Changing a nanobody's interface with an Actinomycetota cupin domain-containing protein

Target, a cupin domain-containing protein from Actinomycetota: MSPVVPIAARRRHETPAGVMTTLASPTLGATTRLSLWEVAMAAGASGPLHTIDSEQIWTLFEGEIAITVGERREVLRPGDTLAVAGGVGRQVQATTDARLLVCGNGDAVASVPGQPTPLGTPPWIA

Starting nanobody, numbered sequentially along the chain: QVQLQESGGGLVQAGGSLKLSCTASGLTSSLSAMGWFRQIARKKREFVASINLANGKTNYLDSVKGRFIISRDDAKNTLYLQMNSLKPEDTAVYYCAAALFADARLSEGQILYWGQGTQVTVSS

Structure prediction before any mutation:
């Protein structure tokens, strides 16, 4: 069995906010700590406001997004990279059709501000 | 914030049918999946059926496959569970559930919003 995760083996999850495709994770390619996934968003799509309990790196390679991180709004263009601290509220909006790459901890736990129960690890991260 | 309100429960003879409804209100555009769980008396709440809100993919508890049909009316923000060929073992409180970061395969830990529940009683 090749250690390479071929494109055909990628795991895909569809949500109204976008399509998440896992490239590597603890359950895909046997990483010990990190997950790498792609996010594809249609123009005008918006994700939910949420937190992740650990750091993520976001890199945009197609289109344009706006991401609200805490009280700051950042616009990313192709080639831009943003580090998002754990515990900070975030919400993503796609201005155009957009594709971005995200790296973070494979055991990351998502939560919604104002809700007491954490939501566990999103399936595209795990 | 999302509020979920179930209806349609009641008493039915074995072999009969019921249709449950769940109307969602509030900030529903962020939900990724909805579904039904049930609690049989003195047991843990168990998954029954779910639907992915982006693509309509469904998933069912094995014991209800072919008897229960989950569906949604997007215009009314209403989730349905058509329950056919009901058995006494289906007697339970049925809960509507909604999730933010889930695929069609729902687990209880992924549920952000619950309804108050509606009783279904199947007599032999």

All structures and binding effects here were predicted by computation, and none was measured in a lab.

1. A54V/R105Y/G109N was predicted to bind about as tightly as the starting design, which stayed the parent. In CDR2, valine lay against the target's E14, T15 and P16 just as alanine had. In CDR3, position 105 made no lasting contact either way, while N109 formed a backbone-to-backbone hydrogen bond with the target's G120. The binder's N55 lost its hydrogen bond to the target's E14, so gain and loss may have cancelled.

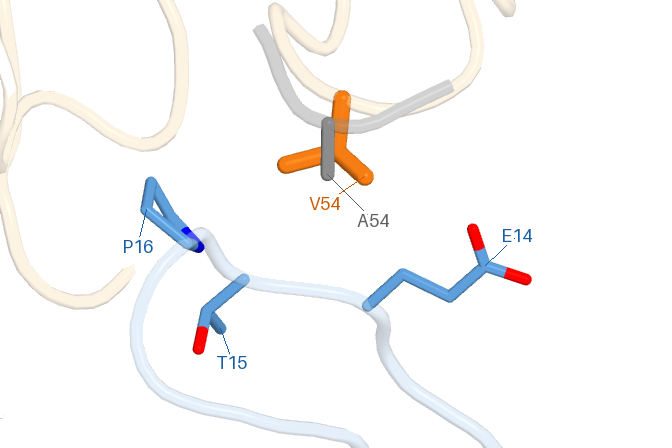
A54V beside the target's E14, T15 and P16, with the old side chain gray, the new one orange and target residues blue. Here and below, any dashes link polar atoms that lie close in one sampled model; some don't hold up in repeat predictions, and the text doesn't count them.

2. L53Y/F101L/L112I was predicted to weaken binding sharply, and the variant could not be placed reliably on the target. The parent's L53 only grazed the target's P16, and its L112 rested on V112, Q115 and L119. Its F101, in CDR3, sat among the target's P48, H50, A110, L119, P122 and W124. An aromatic ring suits such a ring-rich, largely nonpolar patch, so losing it was a plausible cause, though the changes were not separated.

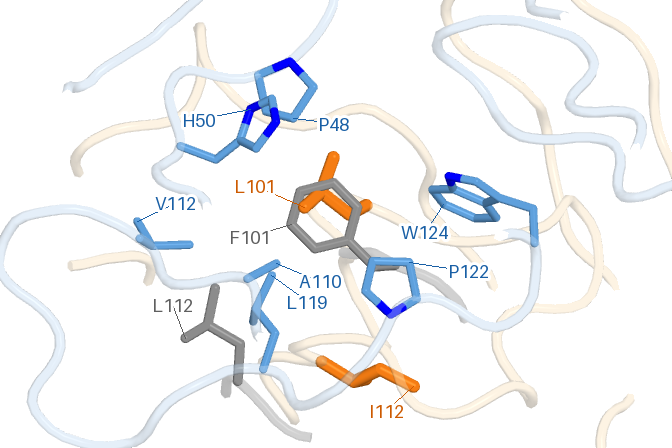
F101L and L112I with the target's P48, H50, A110, V112, L119, P122 and W124.

3. With S30L/A54H, the nanobody was predicted to bind far more weakly, and its position became uncertain. S30, in CDR1, had touched the target's P48, and A54 had fitted against the target's E14 to P16. Both replacements added bulk. A spot that accepted valine may have lacked room for histidine, but L30 could also have been responsible.

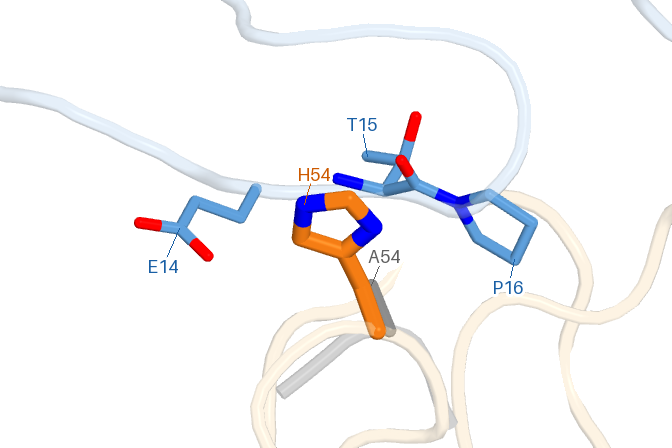
A54H next to the target's E14, T15 and P16.

4. S30E/A104G/S107T was predicted to strengthen binding and became the parent. E30 kept serine's contact with the target's P48, and CDR3 positions 104 and 107 made no consistent contact before or after. The contacts therefore did not explain the gain. Glutamate's longer reach or a shift in the loop's flexibility were both possibilities.

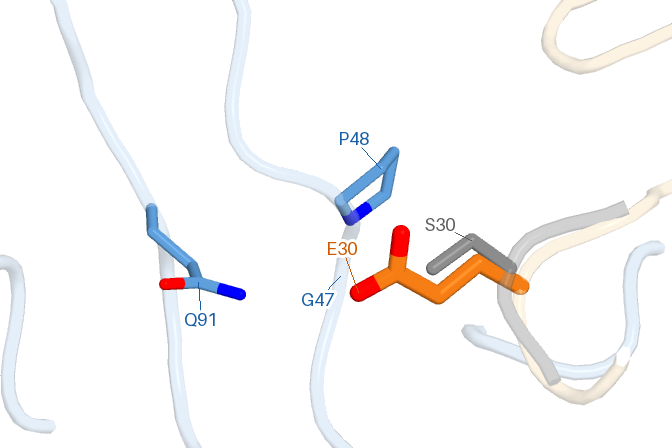
S30E near the target's G47, P48 and Q91.

5. K57R/I111V left predicted binding essentially unchanged and was not kept. Both changes were conservative and peripheral: CDR2 position 57 stayed clear of the target, and CDR3 position 111 only brushed its L119 with either side chain. The binder's D103 made contact with the target's H13, with no evident benefit.

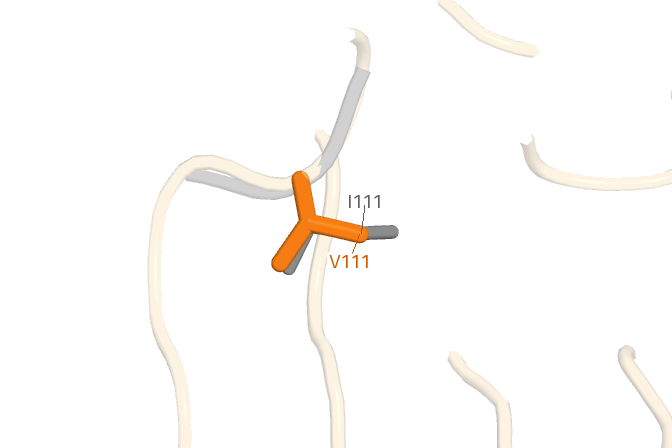
I111V, with no target residue close enough to be drawn.

6. S29W/N52V/L100W was predicted to bind much more weakly, with no dependable binding arrangement. In the parent, CDR1's S29 skimmed the target's P16, CDR2's N52 hydrogen-bonded to the backbone of the target's E14, and CDR3's L100 leaned on the target's P48. Valine's side chain cannot form hydrogen bonds, and either tryptophan might have crowded the interface.

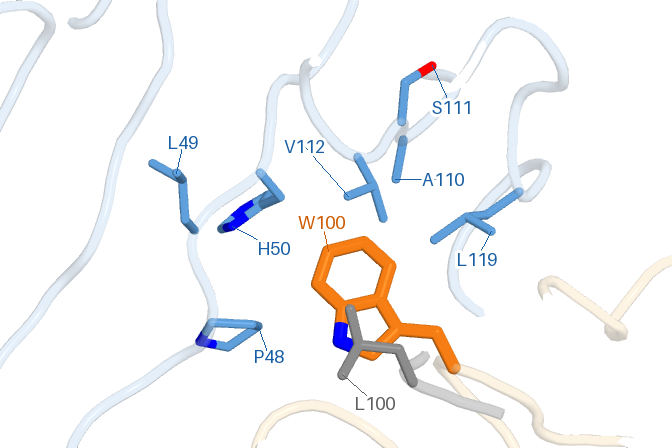
L100W among the target's P48, L49, H50, A110, S111, V112 and L119.

7. For G109N/L112A, the prediction was tighter binding, and both changes were carried forward. N109 added a light touch on the target's G120 to glycine's faint contacts with P118 and L119. A112 kept the contact with the target's L119 but gave up V112 and Q115. Less bulk may have let CDR3 settle better against this target loop. G109N had brought no net gain in variant 1, but with different companions, so neither change could take the credit alone.

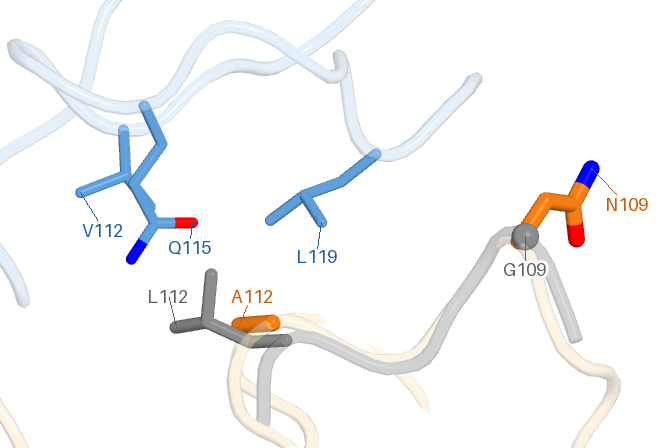
L112A and G109N with the target's V112, Q115 and L119.

8. E30Y/N52K/A54Y was predicted to weaken binding greatly, leaving no trustworthy model of the complex. In the current parent, E30 both touched the target's P48 and hydrogen-bonded to its Q91. The variant replaced that carboxylate with a ring, exchanged N52's backbone-binding amide for a long, charged chain, and put another ring at position 54. Lost hydrogen bonds and crowding near the target's E14 to P16 could each have contributed.

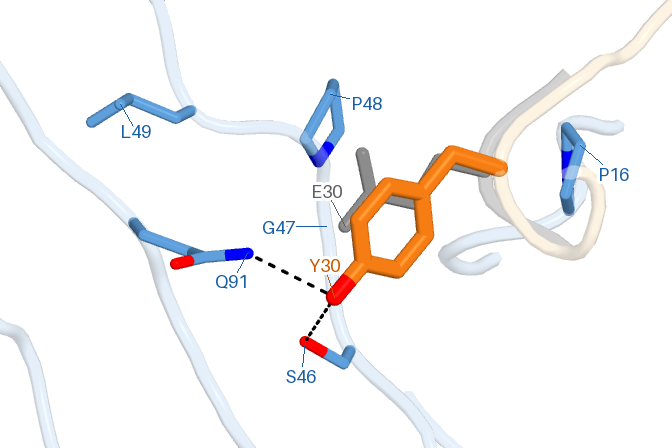
E30Y with the target's P16, S46, G47, P48, L49 and Q91.

9. E30D/N55D/F101N was also predicted to bind far more weakly, and where it would sit was unclear. The shorter D30 may not have reached the target's Q91. D55 put a negative charge where asparagine had hydrogen-bonded to the target's acidic E14, and N101 offered a small polar group to the patch that had held phenylalanine. Any of these could have hurt.

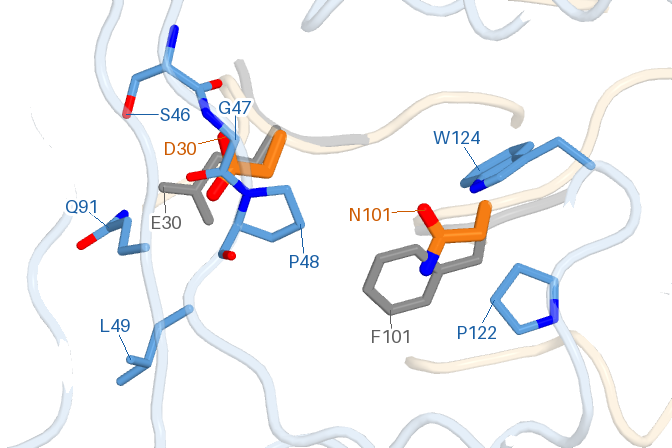
F101N and E30D laid onto the parent's pose, with the target's S46, G47, P48, L49, Q91, P122 and W124.

10. A54H/F101T was predicted to weaken binding severely, again without a reliable placement. Threonine could cover little of the surface that F101 had spanned between the target's P48 and W124, and histidine added bulk against the target's E14 to P16. Both positions had featured in earlier large losses, so the blame could not be divided.

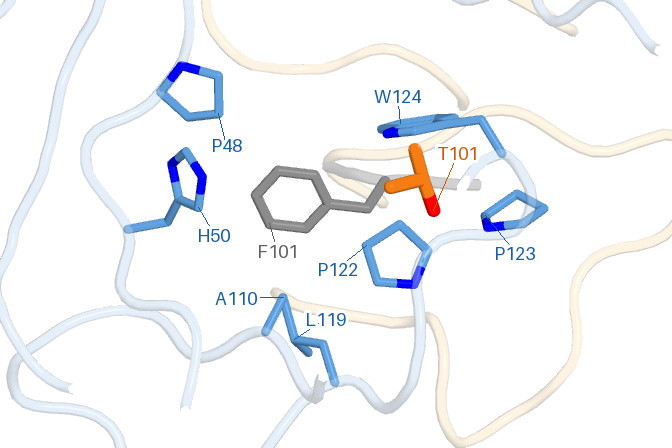
F101T laid onto the parent's pose, with the target's P48, H50, A110, L119, P122, P123 and W124.

11. Q110I made no real difference to predicted binding, and the parent was retained. At this CDR3 position, glutamine had grazed the target's L119, whereas isoleucine settled against G120. The binder's N109 gained a backbone hydrogen bond with that same glycine, and its D103 touched and hydrogen-bonded to the target's H13. Extra contacts were evidently no guarantee of a better design.

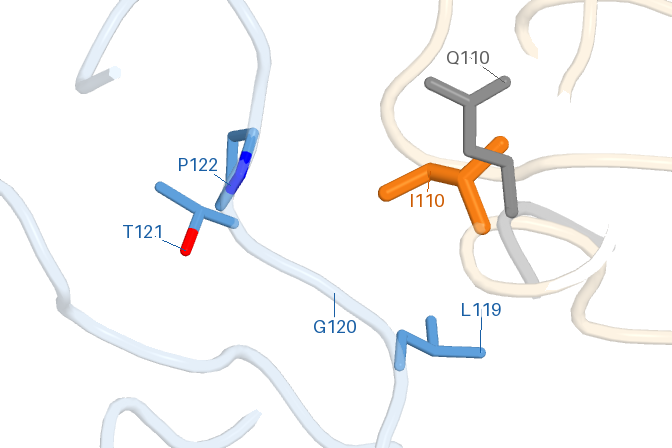
Q110I beside the target's L119, G120, T121 and P122.

12. N52R/N55S/L100T was predicted to bind much more weakly, and no convincing complex emerged. It replaced both CDR2 asparagines that hydrogen-bonded to the target's E14, and brought a hydroxyl to the nonpolar contact with the target's P48. Arginine might look like a good partner for E14, but N52 had bound that residue's backbone, where fit probably mattered more than charge.

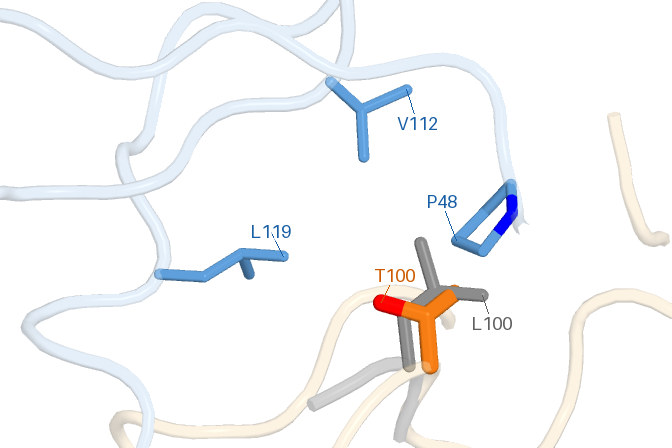
L100T laid onto the parent's pose, with the target's P48, V112 and L119.

13. L100V was predicted to bind more tightly and became the new parent. Valine kept leucine's contact with the target's P48 and added one with its V112. The binder's F101 also reached that valine, and its D103 touched and hydrogen-bonded to the target's H13. As this was a lone change, the gain belonged to it, perhaps because a compact hydrophobic side chain let CDR3 sit closer. Similar D103 contacts had not helped variant 11, which made the nonpolar fit the likelier explanation.

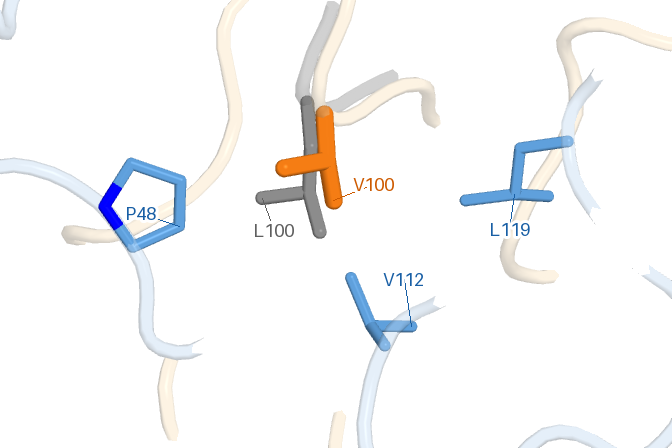
L100V with the target's P48, V112 and L119.

14. S32D/N55S/A102S was predicted to weaken binding substantially. In CDR1, D32 touched the target's P16 in addition to T15. S55 only brushed the target's E14, losing asparagine's hydrogen bond, and CDR3 position 102 went from faint contacts with the target's T15 and P123 to faint ones with E14, T15 and W124. Variant 1 had lost the same hydrogen bond at no net cost, so a partly buried charge on D32 may also have mattered.

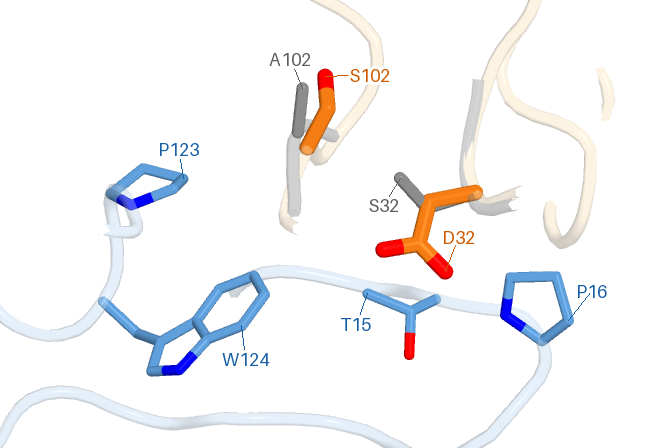
S32D and A102S with the target's T15, P16, P123 and W124.

15. N52Y alone was predicted to bind far more weakly. Y52 still hydrogen-bonded to the backbone of the target's E14 and now lay against that residue, while the binder's D103 gained contact with the target's P123. However, the binder's S32 lost the target's T15, N55 lost its hydrogen bond to E14, and F101 lost the target's V112. The larger ring seemed to preserve its own bond while displacing the rest of the interface.

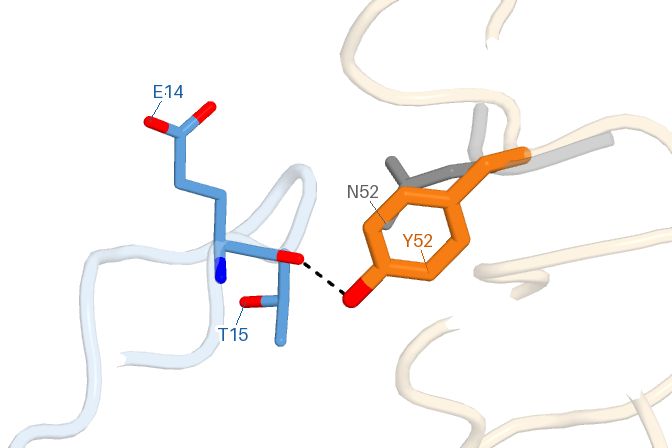
N52Y next to the target's E14 and T15.

The best design was variant 13, carrying S30E/L100V/A104G/S107T/G109N/L112A. It was predicted to bind far more tightly than the start, with a confidently modelled interface.

Final nanobody: QVQLQESGGGLVQAGGSLKLSCTASGLTSELSAMGWFRQIARKKREFVASINLANGKTNYLDSVKGRFIISRDDAKNTLYLQMNSLKPEDTAVYYCAAAVFADGRLTENQIAYWGQGTQVTVSS

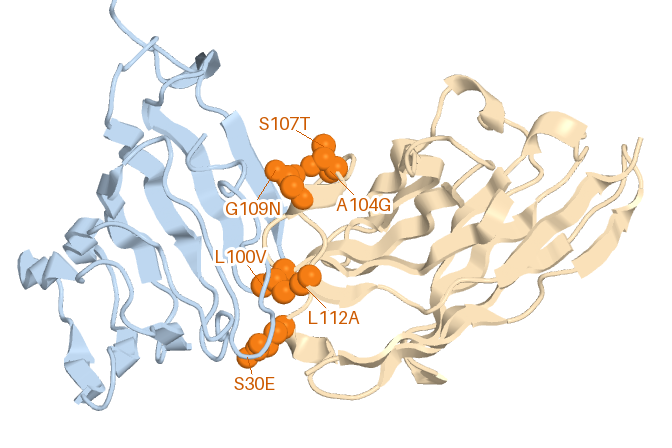
The whole final complex, with the target pale blue, the binder pale orange and side chains that differ from the start as orange spheres.

The predictions favored a hydrophobic CDR3 core, with the binder's F101 among the target's P48, H50, A110, V112, L119, P122 and W124, and a compact V100 against P48 and V112. Every variant lacking F101 fared much worse, though each carried other changes. Along the target's H13 to P16, the favored binder residues were small or polar: N52 and N55 hydrogen-bonding to E14, D103 to H13, serine at 32, and alanine at 54, where valine appeared tolerable. The binder's E30 by the target's P48 and A112 by its L119 both arrived in improved combinations, so their individual value remained uncertain.

The clearest thing to avoid was replacing N52, since tyrosine alone was very costly and valine, lysine and arginine appeared only in much poorer variants. With less certainty, the predictions also disfavored rings at 54, tryptophan or threonine at 100, aspartate at 32, and aspartate or serine at 55. Overall, they favored a close fit of modestly sized side chains around the F101 ring over added bulk.